Scientist: The target is a DUF86 domain-containing protein: MKRAIRIYVDDIIEYMGRATTYIEGLSFSEFSTDQKTSDAAIRCLEVIGEATKQIPEEVRARYPSIPWRAMAGMRDKIIHSYFTVDYEAVWLVIKEDIPELEPLLKQIRDSYADGNE

The starting antibody Fv, numbered sequentially along its heavy (H:) and light (L:) chains, is: VH: EVQLQESGPSLVKPSQTLSLTCSVTGDSITHYYLSWIRKFPGNKLEYMGYIDNKGNTYYHPSLKSRISITRDTSKNQHYLQLSSVTTEDTATYYCANKTARYWGEGTLVTVSA VL: DIVLTQSPATLSVTPGDSVSLSCRASQSVDQFLHWYQQKSHESPRLLIKYPALRSSGIPSRFSGSGSGTDFTLSINSVETEDFGMYFCQQFLDDLITFGGGTKLEIK

Predicted structure:
């Protein structure tokens, strides 16, 4: 149970880091027109969303400033009908929201630091 | 730091077209989807619409017949045109990015005979 | 349109008081809601994202909560610079809407 929670939190943190790395050094124009890079970034947000769905309510209640439902539903927010992508939303999540969220996820991870217990 | 600044006439007569310009400094408009928002007397805010980086637009349904949002990336500007204005279009007009994380300073436009 | 109803319309307080501002959505907006502050003669400023995540540089006396249809902005120990208008905004889809605002004023 605690070990499984640690694994999902680790996945969230890893893919936040990947998303940040993928867009590092790009302008938004470069990002939104580079389909390979934007698809990779969107995939990171999808993995973050799926891992977030596995976080139990007990953990979520301890960190109410984390938008657990928004993180879990981010794919549907980003991909509209007929596979239309909101590239600005992807960009702002990675540039402005992930830096504020990642430290909080690391606090959760650190609360499970000896997760073999 | 990005700055957004609206410009245009402060007084427009009824039935005319309101035309405003948003000038962006400190960052490229290609970093943002660009929107117009207005604040009526009485403090009500209305999201008018936005233009994305490919030039596709979304307009509030109540304005769709009267509104045009365009941009010129070479001038780092985007534009609002609102046709057939009435006194009910009197408001402070703001340019912003799509979700309004960044706002211009706003410009008061009065529609009066 | 998703209607956001803010209450109260006006809140008169003395500096040092703690207050809560309400925003209610006509249908669920999940957590796709922001709070803005607008002081006199200034543009709106993003205050709290995804109802509980403070924007960079926002003092810890501001906090937010809620999901779905009911949202609260709380200010612990109001300071004189906090007086002004507060708006909620939903961005569930491209039809973005704002609440009618709450005016926080000195008693």
């Amino acid at each position: 149970m605690k070990r499984a929670i640690r694994i999902y939190v680790d996945d969230i943190i890893e893919y936040m880091g990947r998303a940040t790395t993928y867009i590092e050094g790009l302008s938004f124009s470069e990002f939104s027109t580079d389909q390979k890079t934007s698809d990779a970034a969107i995939r990171c947000l999808e993995v973050i969303g799926e891992a977030t769905k596995q976080i139990p309510e007990e953990v979520r209640a301890r960190y109410p400033s984390i938008p657990w439902r928004a993180m879990a539903g981010m794919r549907d927010k980003i991909i509209h009908s007929y596979f239309t992508v909101d590239y600005e939303a992807v960009w702002l999540v990675i540039k402005e929201d992930i830096p504020e969220l990642e430290p909080l996820l690391k606090q959760i991870r650190d609360s499970y630091a000896d997760g073999n217990e | 730091e990005v700055q957004l600044q609206e410009s245009g006439p402060s007084l427009v007569k009824p039935s005319q077209t309101l035309s405003l310009t948003c000038s962006v400094t400190g960052d490229s408009i290609t970093h943002y989807y660009l929107s117009w928002i207005r604040k009526f007397p009485g403090n009500k805010l209305e999201y008018m619409g936005y233009i994305d980086n490919k030039g596709n637009t979304y307009y509030h349904p109540s304005l769709k017949s009267r509104i045009s949002i365009t941009r010129d990336t070479s001038k780092n500007q985007h534009y609002l045109q609102l046709s057939s204005v009435t006194t009910e279009d009197t408001a402070t007009y703001y340019c912003a990015n799509k979700t309004a994380r960044y706002w211009g300073e706003g410009t008061l436009v009065t529609v009066s005979a | 349109d998703i209607v956001l109803t803010q209450s109260p319309a006006t809140l008169s307080v003395t500096p040092g008081d703690s207050v809560s501002l309400s925003c209610r959505a006509s249908q669920s907006v999940d957590q796709f809601l922001h709070w803005y502050q607008q002081k006199s003669h200034e543009s709106p400023r993003l205050l709290i994202k995804y109802p509980a995540l403070r924007s960079s540089g926002i003092p810890s006396r501001f906090s937010g909560s809620g999901s779905g249809t009911d949202f609260t902005l709380s200010i612990n120990s109001v300071e004189t610079e906090d007086f002004g208008m507060y708006f909620c905004q939903q961005f569930l889809d491209d039809l973005i809407t704002f609440g009618g605002g709450t005016k926080l004023e000195i008693k």

All structures and effects on binding are computed, not measured.

L:Leu53, in CDR-L2, rests against target Glu100 and Leu101. Does L:Leu53 to Val weaken or strengthen the grip?

Colleague: It is predicted to weaken it. Valine keeps target Leu101 and meets Pro67 but loses Glu100, perhaps because it is too short. The starting design remains the template.

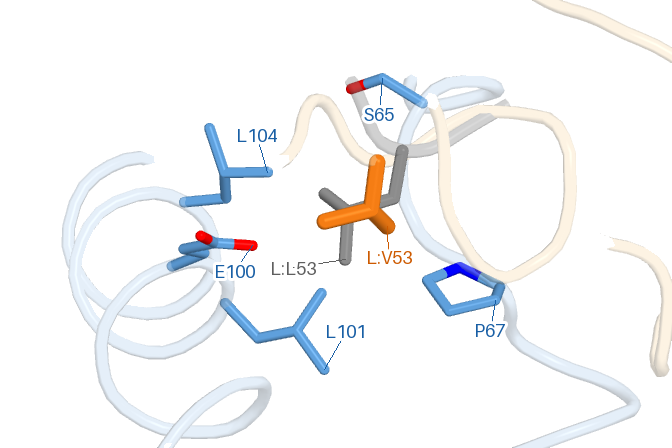
L:Leu53 to Val near target Pro67, Glu100 and Leu101, with the old side chain gray, the new one orange and target residues blue. The close-ups each come from a single predicted structure, whose polar contacts are dashed; the discussion ignores those that don't recur across predictions.

Scientist: H:Lys98, in CDR-H3, forms a salt bridge with target Asp86. After H:Lys98 to Asp, does the binder attach better?

Colleague: No, it is predicted to attach far less well. No reliable pose emerges, but an acid would probably repel target Asp86 and nearby Glu88.

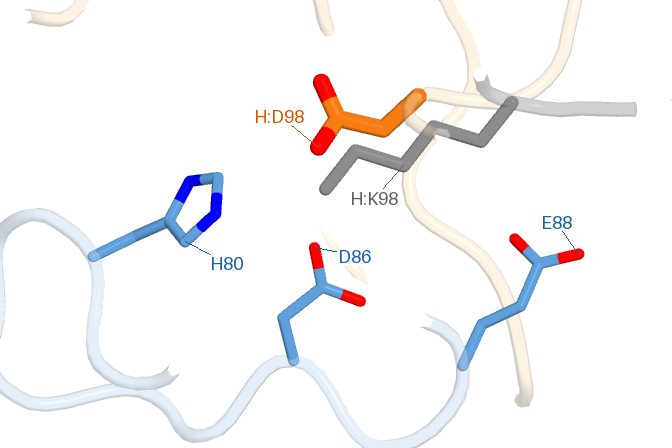
H:Lys98 to Asp, with target His80, Asp86 and Glu88.

Scientist: Framework L:Lys49 pairs with target Asp97 and Glu100 and hydrogen-bonds to the Glu96 backbone. What is the expected effect of L:Lys49 to His?

Colleague: It is expected to diminish binding greatly. Histidine touches target Glu96 and hydrogen-bonds to Asp97, but both salt bridges vanish and the binder shifts, rearranging its CDR-H1 contacts. A shorter, mostly neutral side chain seems ill suited to these acids.

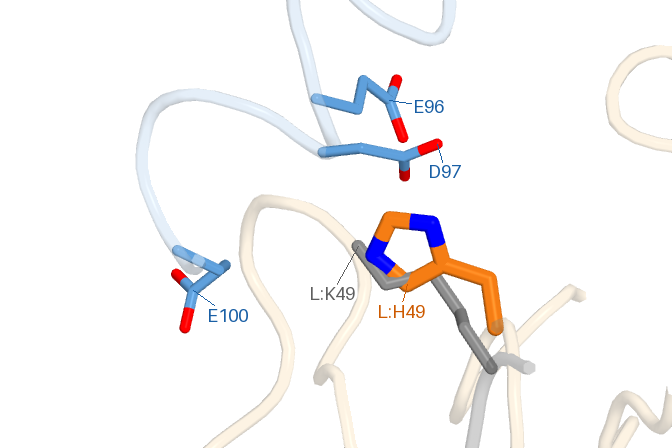
L:Lys49 to His, with target Glu96, Asp97 and Glu100.

Scientist: L:Phe91, in CDR-L3, lies against target Lys77 and hydrogen-bonds to it through its own backbone. Could L:Phe91 to Leu weaken the interaction?

Colleague: Yes, that is the prediction. The backbone bond survives but the packing goes, suggesting that the flat ring supports the lysine better than leucine can.

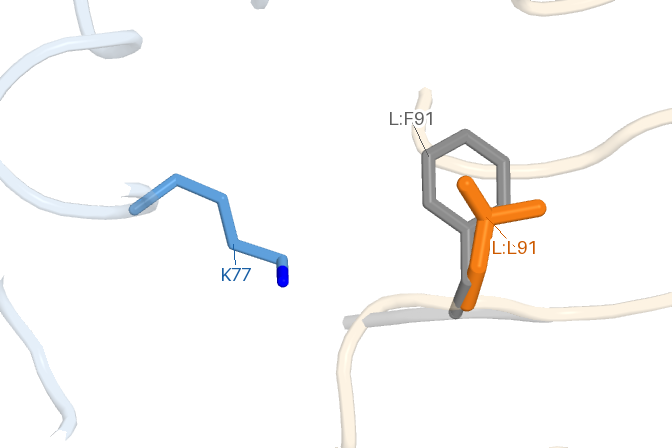
L:Phe91 to Leu beside target Lys77.

Scientist: L:Tyr50, in CDR-L2, contacts target Pro67 and Asp97, hydrogen-bonding to the latter. Estimate whether L:Tyr50 to Arg improves, impairs or maintains binding.

Colleague: It likely impairs it severely, by the prediction. There is no trustworthy pose to inspect. Positive charge presumably cannot replace the ring's fit against proline, even with an acid nearby.

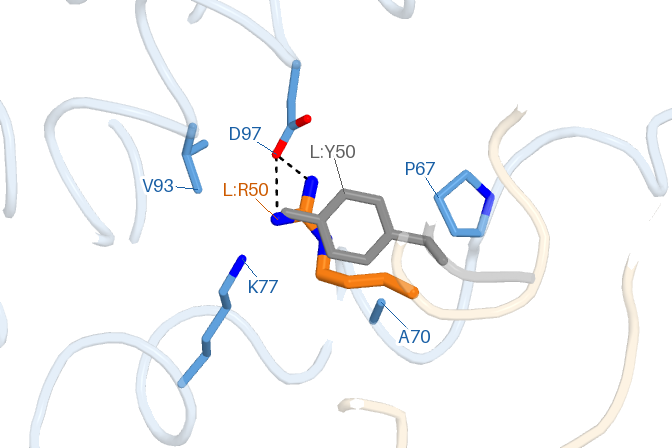
L:Tyr50 to Arg, with target Pro67, Ala70, Lys77 and Asp97.

Scientist: L:Arg54, also in CDR-L2, only grazes target Glu100. Does L:Arg54 to Met favor binding or disfavor it?

Colleague: Neither, the prediction suggests. Methionine is just as marginal to the interface, and small contact changes elsewhere make no evident difference.

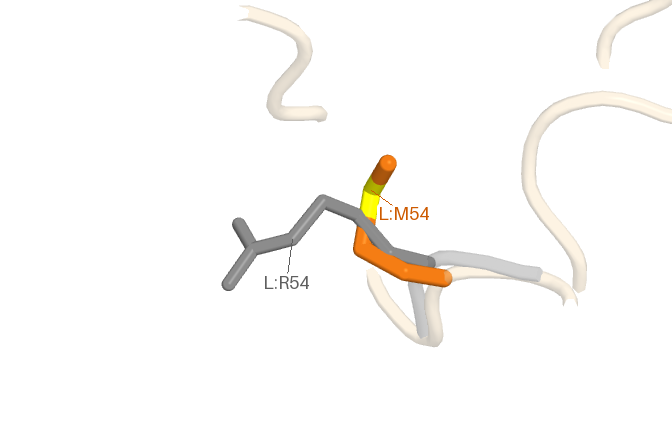
L:Arg54 to Met, with no target residue near enough to draw.

Scientist: At that same glancing contact, does L:Arg54 to Lys weaken or strengthen the grip?

Colleague: Neither; the modelled grip is essentially unchanged. Lysine also hardly reaches target Glu100, which may be why keeping or removing the charge matters so little. The template keeps arginine.

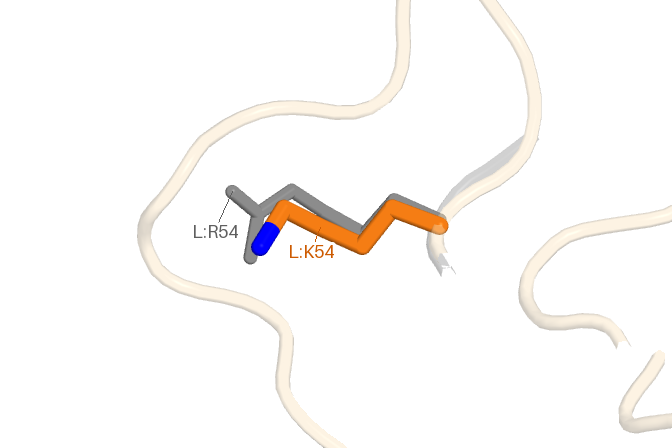
L:Arg54 to Lys, with no target residue within drawing range.

Scientist: Returning to the leucine against target Glu100 and Leu101, does the binder attach better after L:Leu53 to Glu?

Colleague: No, predicted attachment is much poorer, and the pose is uncertain. A carboxylate would probably repel target Asp97 and Glu100 while giving up hydrophobic contact with Leu101.

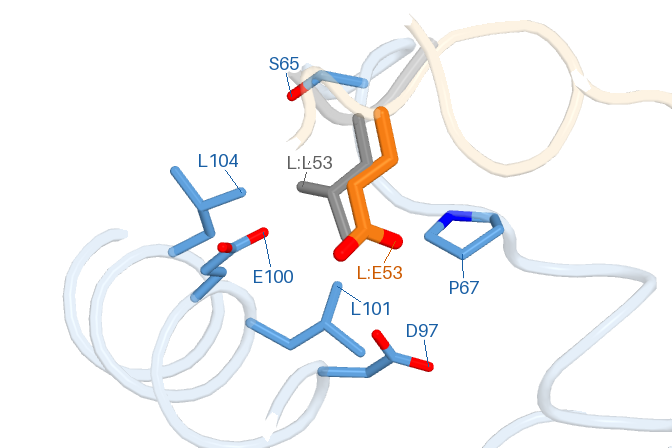
L:Leu53 to Glu, laid onto the template's pose, with target Asp97, Glu100 and Leu101.

Scientist: H:Tyr33, in CDR-H1, sits against target Phe28 and Glu88, its backbone hydrogen-bonding to the latter. What should H:Tyr33 to Arg do?

Colleague: It is expected to diminish binding. Arginine forms salt bridges with target Asp86 and Glu88, but H:Lys98 loses its own bridge, and H:Asn53 loses its hydrogen bond to target Ser32. The new charge may be competing for a partner already taken.

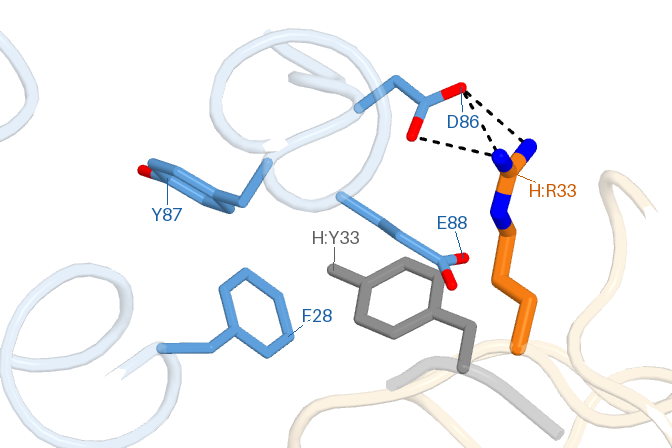
H:Tyr33 to Arg, with target Phe28, Asp86, Tyr87 and Glu88.

Scientist: Could H:Tyr33 to His, replacing that same ring, weaken the interaction?

Colleague: Unlikely; it is predicted to stay similar. Histidine leans on target Asp86, while H:Asp27 and H:His31 gain contacts with target Ser29. H:Lys98 and H:Asn53 lose the same bonds as with arginine, so the contacts do not clearly explain the different outcomes. The template keeps tyrosine.

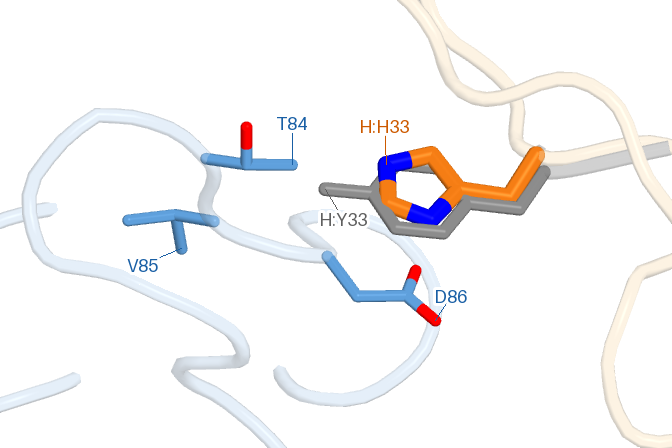
H:Tyr33 to His, with the old binder laid onto the new pose, near target Thr84, Val85 and Asp86.

Scientist: The backbone of L:Ser56, in CDR-L2, hydrogen-bonds to target Glu100. What is your estimate for L:Ser56 to Lys?

Colleague: It likely maintains binding, as modelled. Lysine merely brushes target Glu100 without forming a salt bridge, and the lost hydrogen bond appears dispensable. Serine stays.

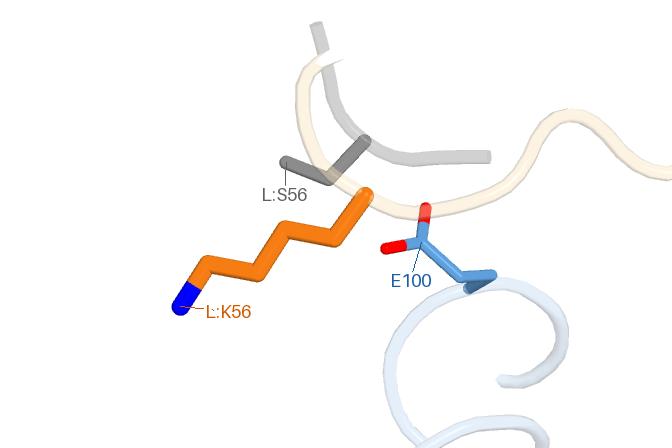
L:Ser56 to Lys beside target Glu100.

Scientist: H:Thr99, in CDR-H3, scarcely reaches target Glu88 and Leu92. Does H:Thr99 to Gln favor binding or disfavor it?

Colleague: It favors it in the prediction, and this variant becomes the template. Glutamine settles against target Leu92, and its backbone hydrogen-bonds to Glu88. H:Asn97 and the H:Lys98 backbone also engage target Glu88, while H:Tyr33 bonds to the backbone of target Tyr87. The longer side chain may help seat the whole loop.

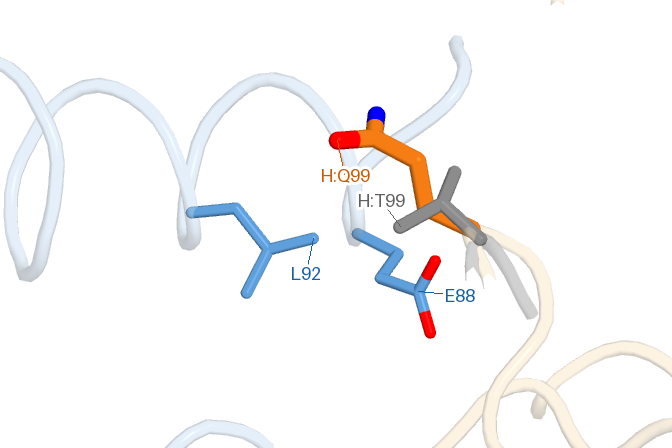
H:Thr99 to Gln, with target Glu88 and Leu92.

Scientist: H:Arg101, in the same loop, lies along target Leu92 and forms salt bridges with Glu96 and Asp97. Does H:Arg101 to Val weaken or strengthen the grip?

Colleague: It sharply weakens the predicted grip. Valine makes neither bridge and only skims target Leu92, and the newly gained hydrogen bonds of H:Tyr33 and H:Lys98 disappear. Both reach and charge seem to matter.

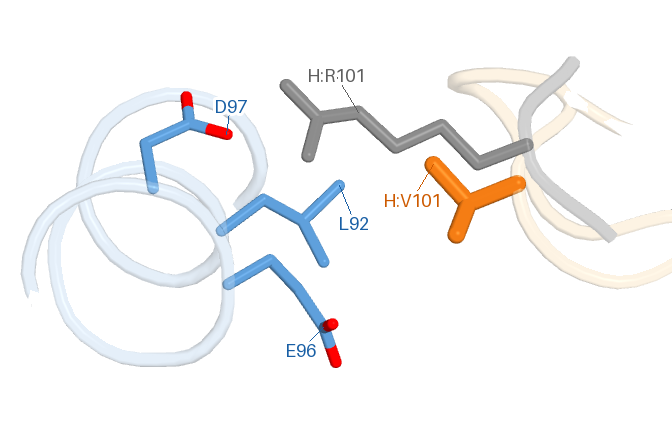
H:Arg101 to Val, with target Leu92, Glu96 and Asp97.

Scientist: L:Asp94, in CDR-L3, has only faint contact with target His80. After L:Asp94 to Gln, does the binder attach better?

Colleague: No, predicted attachment is about as before. Despite small contact gains elsewhere, glutamine stays at the fringe, where it probably contributes little. The substitution is not carried forward.

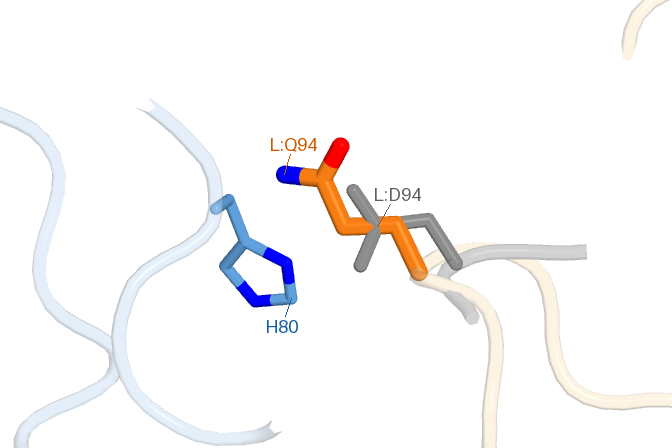
L:Asp94 to Gln beside target His80.

Scientist: Back at the arginine spanning target Leu92, Glu96 and Asp97, what is the expected effect of H:Arg101 to Tyr?

Colleague: It is expected to diminish binding, though less than valine does. Tyrosine reaches target Leu92 and Glu96 and hydrogen-bonds to Asp97, but cannot form salt bridges. Bulk and a hydroxyl apparently replace only part of what arginine supplies.

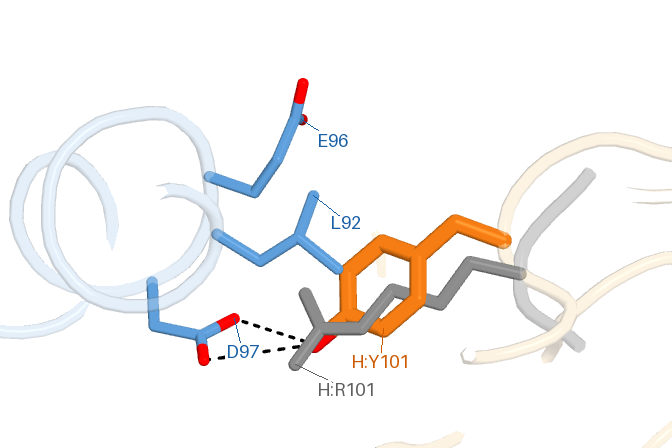
H:Arg101 to Tyr, with target Leu92, Glu96 and Asp97.

Scientist: L:Ala52, in CDR-L2, touches target Ser65. Could L:Ala52 to Val weaken the interaction?

Colleague: Unlikely; it is predicted to strengthen it, and it joins the template. Valine keeps target Ser65 and adds Ile66 and Pro67, while L:Phe32 gains target Met74. The extra methyl groups probably fill spare room against the target loop.

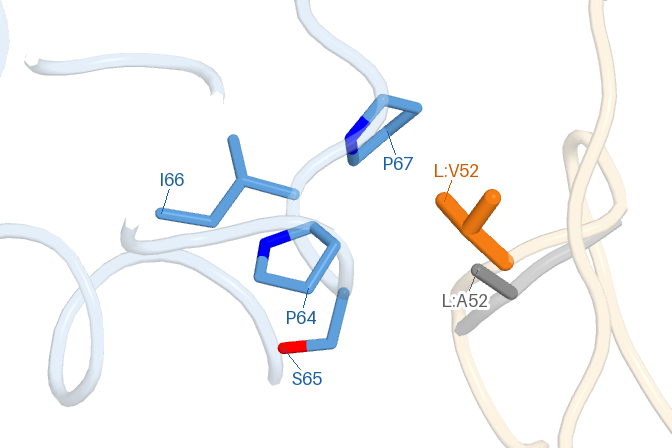
L:Ala52 to Val, with target Pro64, Ser65, Ile66 and Pro67.

Scientist: Which variant is best overall?

Colleague: The one carrying H:Thr99 to Gln and L:Ala52 to Val, which has a confidently modelled interface and is predicted to bind far better than the start: VH: EVQLQESGPSLVKPSQTLSLTCSVTGDSITHYYLSWIRKFPGNKLEYMGYIDNKGNTYYHPSLKSRISITRDTSKNQHYLQLSSVTTEDTATYYCANKQARYWGEGTLVTVSA VL: DIVLTQSPATLSVTPGDSVSLSCRASQSVDQFLHWYQQKSHESPRLLIKYPVLRSSGIPSRFSGSGSGTDFTLSINSVETEDFGMYFCQQFLDDLITFGGGTKLEIK

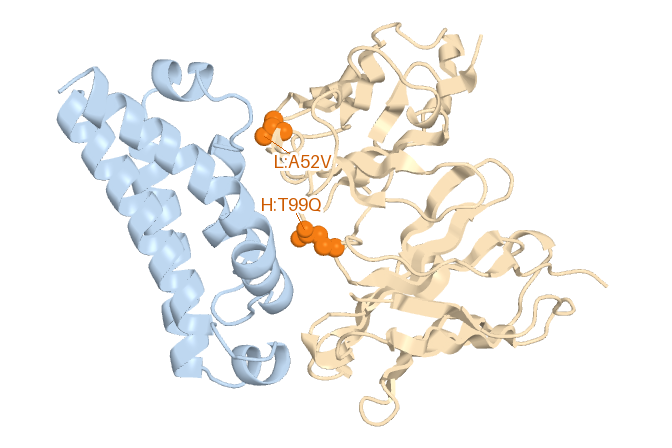
The final complex, with the target pale blue, the binder pale orange and the substituted side chains as orange spheres.

Scientist: What does this target want from a binder?

Colleague: The predictions favor long, positive side chains at particular acids: H:Lys98 at target Asp86, H:Arg101 at target Glu96 and Asp97, and framework L:Lys49 at target Asp97. They favor aromatic rings at L:Tyr50, against target Pro67, and L:Phe91, against target Lys77. H:Tyr33 tolerates histidine, and L:Leu53 seems to need both its length and its hydrophobicity.

The predicted gains come from modestly larger, uncharged side chains where contact is sparse: H:Gln99 against target Leu92, and L:Val52 against target Ser65 through Pro67. The substitutions at peripheral L:Arg54, L:Ser56 and L:Asp94 change little.

The predictions argue against placing acids beside the target's acids, removing the central salt bridges, or trading a well-seated tyrosine for arginine simply because a negative charge lies nearby.